User: How does a nanobody get a grip on a patch that is mostly helix and crowded with acidic side chains, with a few aromatic residues and only a couple of basic ones among them? Too much negative charge on the binder should be repelled, yet charge alone rarely makes a snug interface. The target is a transcription antitermination protein from Halobacteriales, possibly one domain of it.
Target sequence: MNAADFLDGIRQEQQTELSRLGSSKSLYADTEGEMEEDAVLAAVADVFYHADSIFEDWADDADGAAADLLADAADLAGEQYGTVAGELDDHEPGDPSPLAEYLQGLDTDPERVAGVLGWALVVDNKIGQAVGFFVGQASPGTASTFRDVRGTVESLVDDAPDVLVDVCDSSDDEELAHDAAVGTVQAAYDDYFDTLEDLGVNPKPVC
Starting nanobody, the first baseline: QVQLVESGGGLVQPGRSLRLSCAASGYTVSSRTNAWYRQAPGKQRELVASIYFDGRTNYADSVKGRFTISRDNGKNTVYLQMNSLKPEDTAVYYCNVEAYDYWGQGTQVTVSS

Predicted starting complex, target first:
Amino acid sequence: MNAADFLDGIRQEQQTELSRLGSSKSLYADTEGEMEEDAVLAAVADVFYHADSIFEDWADDADGAAADLLADAADLAGEQYGTVAGELDDHEPGDPSPLAEYLQGLDTDPERVAGVLGWALVVDNKIGQAVGFFVGQASPGTASTFRDVRGTVESLVDDAPDVLVDVCDSSDDEELAHDAAVGTVQAAYDDYFDTLEDLGVNPKPVC
Amino acid sequence: QVQLVESGGGLVQPGRSLRLSCAASGYTVSSRTNAWYRQAPGKQRELVASIYFDGRTNYADSVKGRFTISRDNGKNTVYLQMNSLKPEDTAVYYCNVEAYDYWGQGTQVTVSS
């Protein structure tokens, strides 16, 4: 297994899904059509809130390089939750999203490290759109905050593939990792699609 | 690169059954959410059934209990089993993968006595 080839393979295979998850329609879905600054902040805070809990539980169960990455991911999620929620008056986290629920079902270290990678790819795209949103709202301080948040998430995208090389001992492990990364992106994409359909919005670009 | 080829449509009497097939190439059906849509004359295209990447299914209220979506991962094929067909099911049926904006020619289903 080659770390760069694994990452590039996931990006290529999931290119359409990741692009759409980074679109303004994705932010519209995440806010239930309430494209306002507080709704965007709340939606992003929820993503980090649930990830923090999941990654802490995984780090407690793991060993070696997997435990180190999962602990770093949990610390990152907790810090970024505090950063984003700090822009809100009393944030009340919502229920876990379908993305969070999918992650909770992953069991092995190859699956969980790949789940962190898939999560980071999804969130990197969503935060990128949030930056654009706050620029459009003439909120440069908040846009700058989200650029910094995005940068920390990108560190997981960079680090997780190297850990996968370390924790995958067989082709079966590599297949589990591939399926978990793809499944993580797909869980987010299906939620995007279903939410937009429920809101009466076409999830696909106009032809 | 992605290709979806629908087949299995036809003219049938009410109460009969048909099975539609969607042969896929250019992607693995188990790695994506696949769906069947239909469009009747003068109406908008509507979702009939979905099968998610993890195997969960979803159905339009009008077809629940009569239609079954399934897949055969070995053949890279998605199916729609349509039982107890009604004249209201008359439409062109299209298979689709949710990530792609591809609508083939479809397969005509006509339910008439």

Advisor: We can take the substitutions one at a time, each judged against the baseline of the moment. Structures and outcomes alike are computed here, and no binding has been measured.

User: Start with R32 in CDR1. What does R32→Q do, trading a positive side chain for a neutral polar one?

Advisor: Predicted binding is weaker, so R32 stays. Neither version is placed confidently against the target, so there are no contacts to compare. Losing a positive charge facing an acidic surface is a plausible reason, but only an inference.

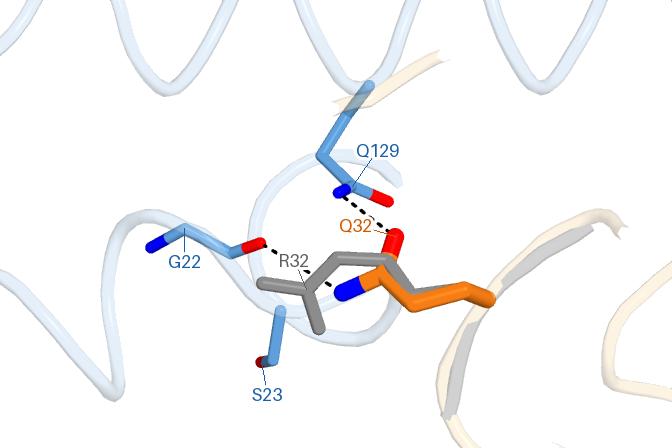
R32→Q with the old side chain gray, the new one orange and target residues G22, S23 and Q129 blue, the old binder being laid onto the new pose. These views use one predicted model apiece and draw its polar contacts as dashes; some don't hold up in repeat predictions, and the text doesn't count them.

User: Next, F53 in CDR2. How does the F53→H variant fare?

Advisor: The predicted effect is negative, and the baseline keeps F53. Again the model settles on no reliable placement for either side chain. Histidine is aromatic too, but smaller and more polar than phenylalanine, so a loss of greasy surface may be to blame.

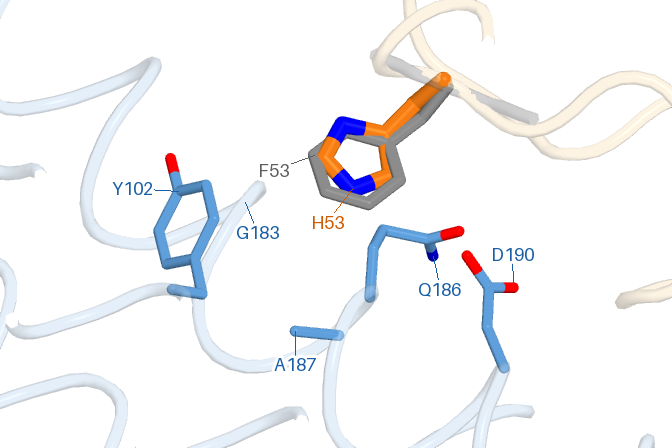
F53→H, shown with target residues Y102, G183, Q186, A187 and D190.

User: E98 in CDR3 carries a negative charge. What if E98→A removes it?

Advisor: The modelled interaction gets weaker, and E98 remains. One might expect relief from taking an acid away from an acidic patch, but the prediction doesn't show it. With no dependable contacts before or after, the structures leave this result unexplained.

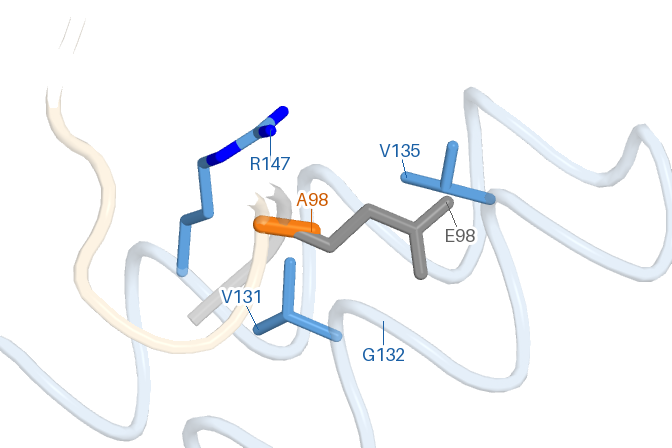
E98→A with target residues V131, G132, V135 and R147, the old binder being laid onto the new pose.

User: Back to position 32. R32→K keeps the positive charge but changes the group that bears it. Is that any different?

Advisor: Yes, the modelled interface improves, and K32 joins the baseline. The lysine side chain hydrogen-bonds to the backbone of the target's E13, and it lies against E17 while forming a salt bridge with it. Arginine had no trustworthy placement, so the gain can't be traced contact by contact. A positive charge does suit E17, which also fits the poorer prediction for glutamine, but charge alone doesn't explain why lysine beats arginine.

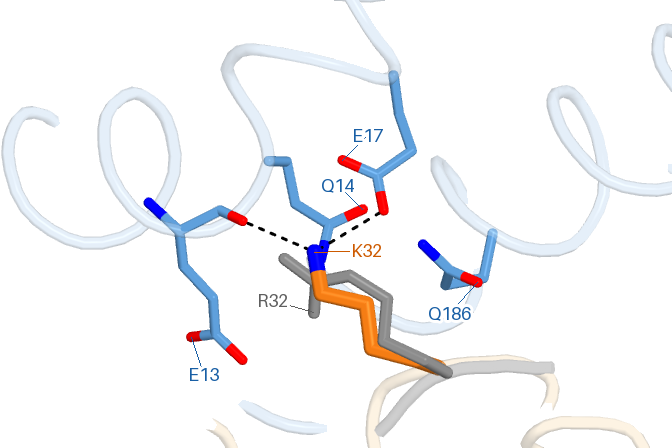
R32→K beside target residues E13, Q14, E17 and Q186.

User: Next door is S31, also in CDR1. What does S31→D do?

Advisor: It makes predicted binding weaker, so the serine stays. S31 only grazes the target's E13, Q14, V182 and Q186, and the aspartate variant has no reliable placement at all. A new negative charge close to E13 would probably be repelled.

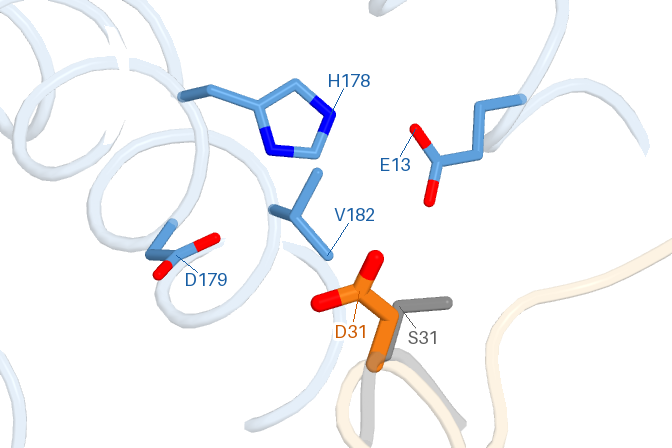
S31→D with target residues E13, H178, D179 and V182, the variant being laid onto the earlier design's pose.

User: And in CDR3, A99→I, a small side chain made bulkier?

Advisor: The modelled interface deteriorates, and A99 is kept. The alanine rests against the target's E17, while its backbone hydrogen-bonds to R20. With isoleucine, the model no longer places this residue with confidence. The likeliest reason is size: the larger side chain may not fit where alanine does.

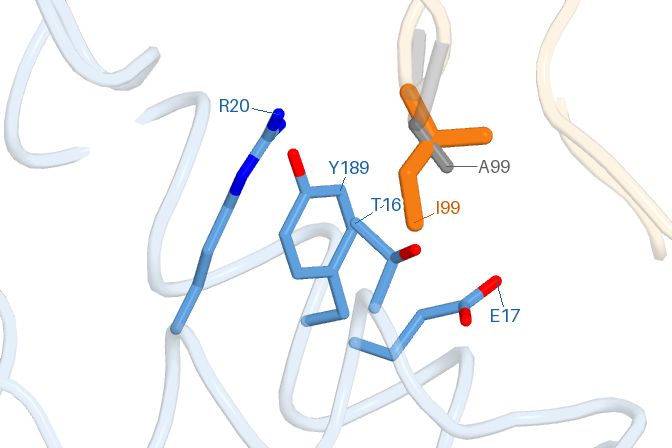
A99→I with target residues T16, E17, R20 and Y189.

User: Position 98 again, this time reversing the charge: E98→R?

Advisor: The predicted effect is strongly positive, and R98 enters the baseline. E98 sits close to two target acids, D190 and D194, which carry the same charge. Arginine turns that clash into salt bridges with both. Packing against F193 and the backbone hydrogen bond to Y189 persist, while the backbone bond to K204 gives way to one with R20. Elsewhere, K32 now also packs against Q186. Attraction replacing repulsion is the natural inference.

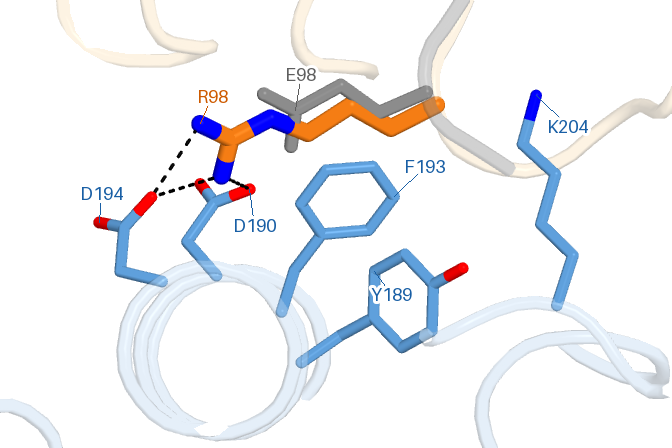
E98→R among target residues Y189, D190, F193, D194 and K204.

User: Would a second arginine in CDR3 help? Consider N96→R.

Advisor: It leaves the modelled interaction essentially unchanged, so the baseline keeps N96. The asparagine hydrogen-bonds to the target's K204; R96 loses that bond and makes only slight contact with F193. The backbone bond from the binder's Y100 to K204 disappears as well. Arginine and K204 are both positive, which may account for the lost contact, but the contacts don't show why the overall prediction holds steady.

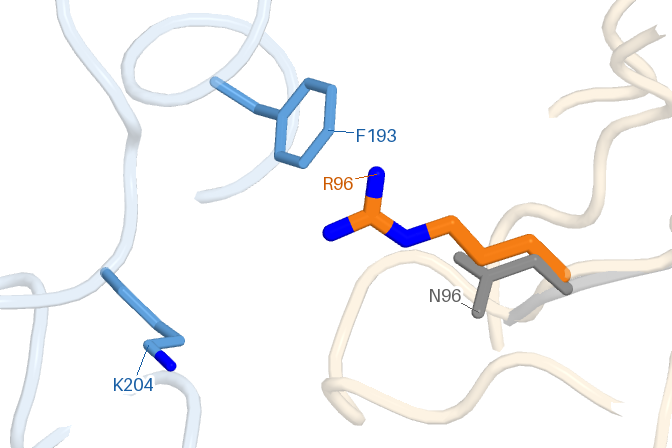
N96→R with target residues F193 and K204.

User: Y52 lies in CDR2. If positive charge suits this surface, what about Y52→K?

Advisor: Predicted binding is much weaker, and Y52 stays. The tyrosine packs against the target's D190 and hydrogen-bonds to D194. Lysine does form a salt bridge with D194, but the packing goes, and so does the contact between K32 and Q186. The new charge seems not to make up for the lost aromatic surface.

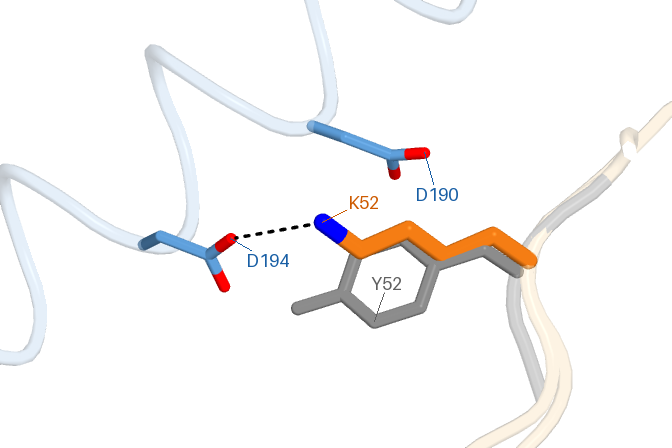
Y52→K with target residues D190 and D194.

User: D101→E in CDR3 is a gentler change, the same charge on a longer side chain. What happens?

Advisor: The modelled interface stays much as it was, and D101 is retained. Both acids pack against the target's K204. That fits their shared negative charge, with the extra length apparently mattering little here.

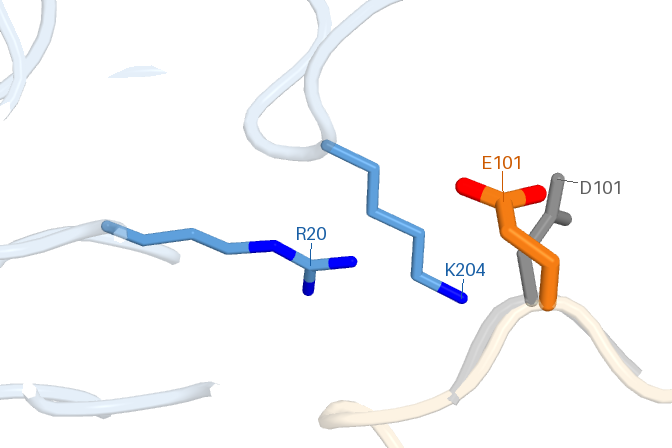
D101→E with target residues R20 and K204.

User: R98 has F193 nearby as well as the acids. Could R98→L work through greasy contact alone?

Advisor: The modelled interaction gets much weaker, so R98 holds its place. Leucine keeps the packing on F193 and the backbone hydrogen bond to Y189, but both salt bridges vanish, along with the backbone bond to R20. A99 gains packing on Y189, while K32 loses its contact with Q186. An uncharged side chain probably leaves D190 and D194 unanswered.

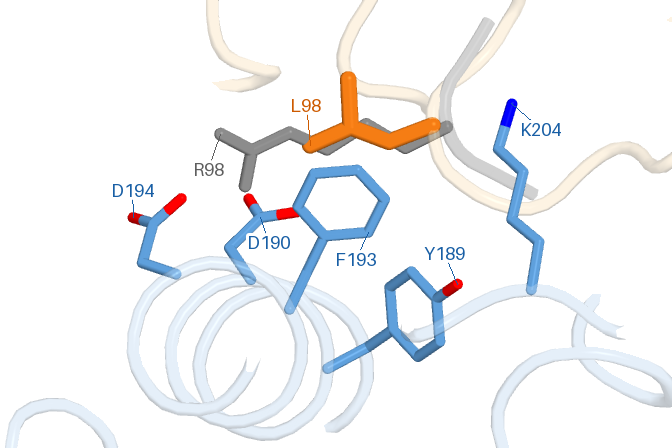
R98→L with target residues Y189, D190, F193, D194 and K204.

User: What about the neighboring tyrosine in CDR3, with Y100→M swapping an aromatic ring for a flexible, greasy chain?

Advisor: The predicted effect is positive, and M100 becomes part of the baseline. The residue's own recorded contact doesn't change: its backbone hydrogen-bonds to the target's K204 before and after. The shift is at A99, which gains packing on T16 but gives up its backbone bond to R20. That is a mixed exchange, and the contacts don't clearly explain the improvement.

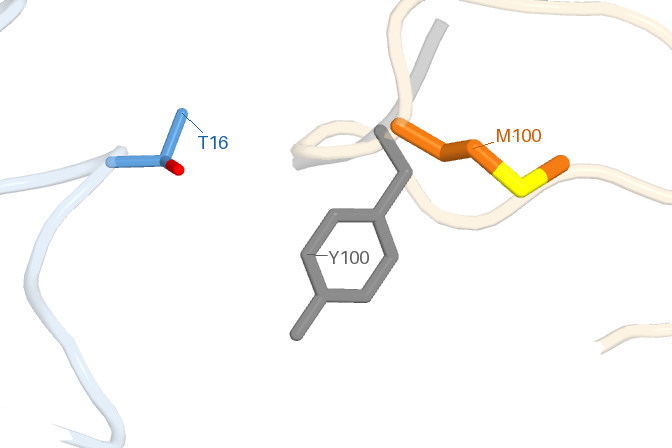
Y100→M with target residue T16.

User: With M100 in place, return to D101. What does D101→F do?

Advisor: It makes the modelled interface far worse, so the aspartate remains. In this baseline D101 forms a salt bridge with the target's R20, whereas phenylalanine has no reliable placement. Losing the negative charge is the likely problem, which agrees with glutamate having been tolerated earlier.

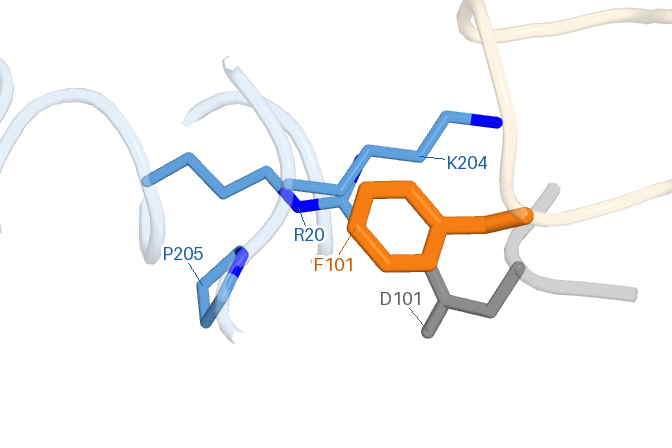
D101→F with target residues R20, K204 and P205, the variant being laid onto the earlier design's pose.

User: And Y52→I, which is greasy but has neither ring nor hydroxyl?

Advisor: Predicted binding drops sharply, and Y52 stays. The tyrosine now packs on both D190 and D194 and hydrogen-bonds to D194. Isoleucine manages only a glancing contact with D190. It is smaller and can't form that hydrogen bond, so it probably falls short on both counts.

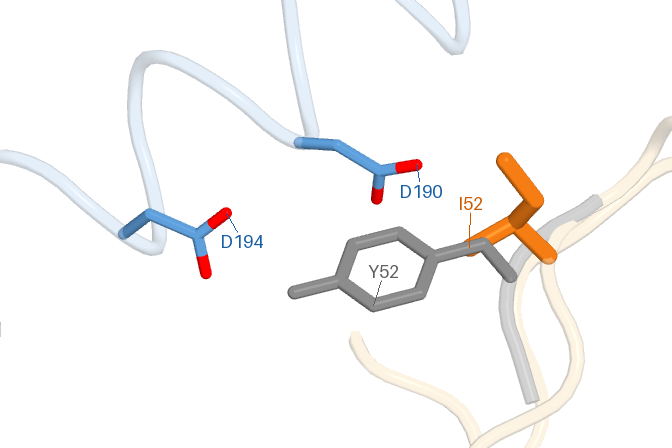
Y52→I with target residues D190 and D194.

User: Now that the surroundings have changed, does position 98 accept an acid again? Try R98→E.

Advisor: No, the predicted effect is strongly negative, and the baseline keeps R98. Glutamate retains the packing on F193 and the backbone bond to Y189, but it loses both salt bridges and sits near D190 with the same charge. Around it, A99 regains its backbone bond to R20 and packs on Y189 instead of T16, while D101 loses its salt bridge with R20. Repulsion from the target's acids is the simplest reading.

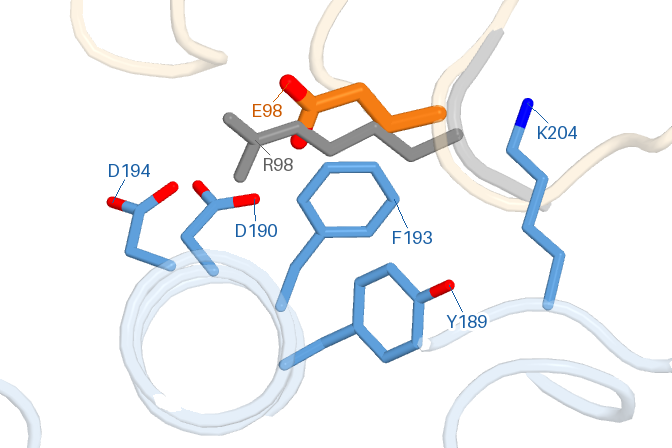
R98→E with target residues Y189, D190, F193, D194 and K204.

User: Then is positive charge all that matters there? R98→K would preserve it.

Advisor: Apparently not, since the modelled interaction becomes much weaker and R98 is kept. Lysine holds the salt bridge with D194, the packing on F193 and the backbone bond to Y189. It loses the salt bridge with D190 and the backbone bond to R20, and A99 no longer packs on T16. Arginine's larger charged group may be better suited to engaging two acids at once.

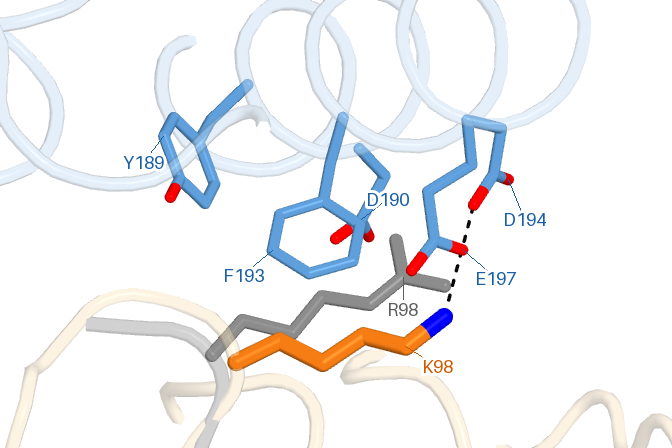
R98→K with target residues Y189, D190, F193, D194 and E197.

User: Does the same preference for arginine apply in CDR2, with Y52→R?

Advisor: It doesn't: the modelled interface deteriorates badly, and Y52 remains. R52 gains a salt bridge with D190 but loses the tyrosine's packing on D190 and D194 and its hydrogen bond to D194. As with lysine, added charge seems a poor substitute for the aromatic side chain.

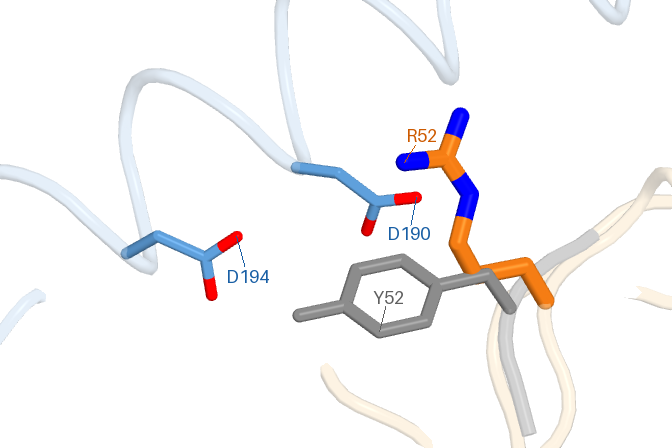
Y52→R with target residues D190 and D194.

User: T33 in CDR1 is small and polar. What does T33→N, also polar but a little larger, do?

Advisor: Predicted binding is far weaker, so T33 stays. The threonine hydrogen-bonds to the target's D190. Asparagine only brushes D190 and Q186, and Y52 loses its packing on D194. Polarity alone is evidently not enough; the difference in size and shape may disturb the fit.

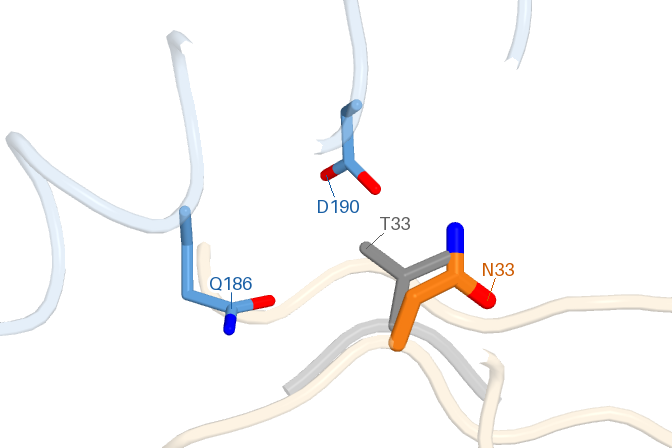
T33→N with target residues Q186 and D190.

User: Which design does that leave as the overall best?

Advisor: The one carrying R32→K, E98→R and Y100→M. Its predicted binding is far stronger than the starting design's, though confidence in the modelled interface is only moderate, and whether it really binds is unknown.
Best design: QVQLVESGGGLVQPGRSLRLSCAASGYTVSSKTNAWYRQAPGKQRELVASIYFDGRTNYADSVKGRFTISRDNGKNTVYLQMNSLKPEDTAVYYCNVRAMDYWGQGTQVTVSS

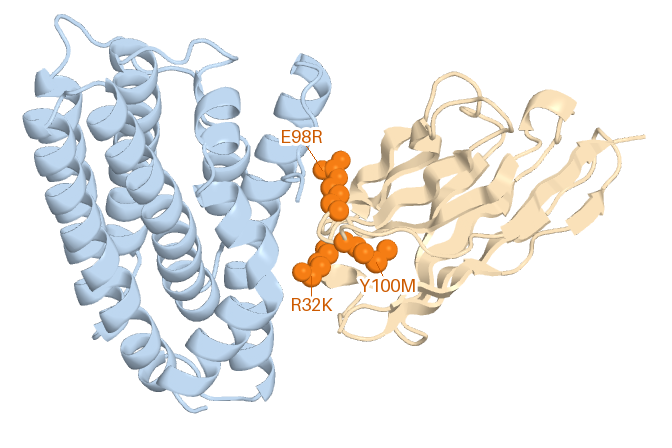
The whole final complex, with the target pale blue, the binder pale orange and the side chains that differ from the start as orange spheres.

User: So what does this target want from a binder?

Advisor: The predictions favor positive charge in the right places, not everywhere. Position 98 matters greatly: arginine reaches both D190 and D194 and packs on F193, while leucine, glutamate and lysine all do much worse. Alanine there was poorer even than the original glutamate, for reasons the structures don't show. Position 32 favors lysine, which pairs with E17 and bonds to the backbone of E13.

Position 52 calls for tyrosine, whose packing and hydrogen bond at D190 and D194 are not replaced by lysine, arginine or isoleucine. T33 supports it with a hydrogen bond to D190, and asparagine is a poor stand-in. F53 favors a greasy aromatic: in the final model it packs on Y102, G183, Q186 and A187, and histidine was predicted to be worse, though without a reliable placement.

Position 101 needs an acid to face R20 and K204. Aspartate and glutamate were equivalent before M100 arrived; phenylalanine, tried afterwards, was much worse. Position 99 favors small alanine over isoleucine, and position 31 favors serine, which hydrogen-bonds to E13 in the final model, over aspartate. Methionine is preferred to tyrosine at 100, for reasons the contacts leave open. Position 96 looks more forgiving, as arginine there changed little.

What to avoid, then, is negative charge facing E13, D190 or D194, bulk at 99, and giving up Y52's aromatic contact for one more salt bridge.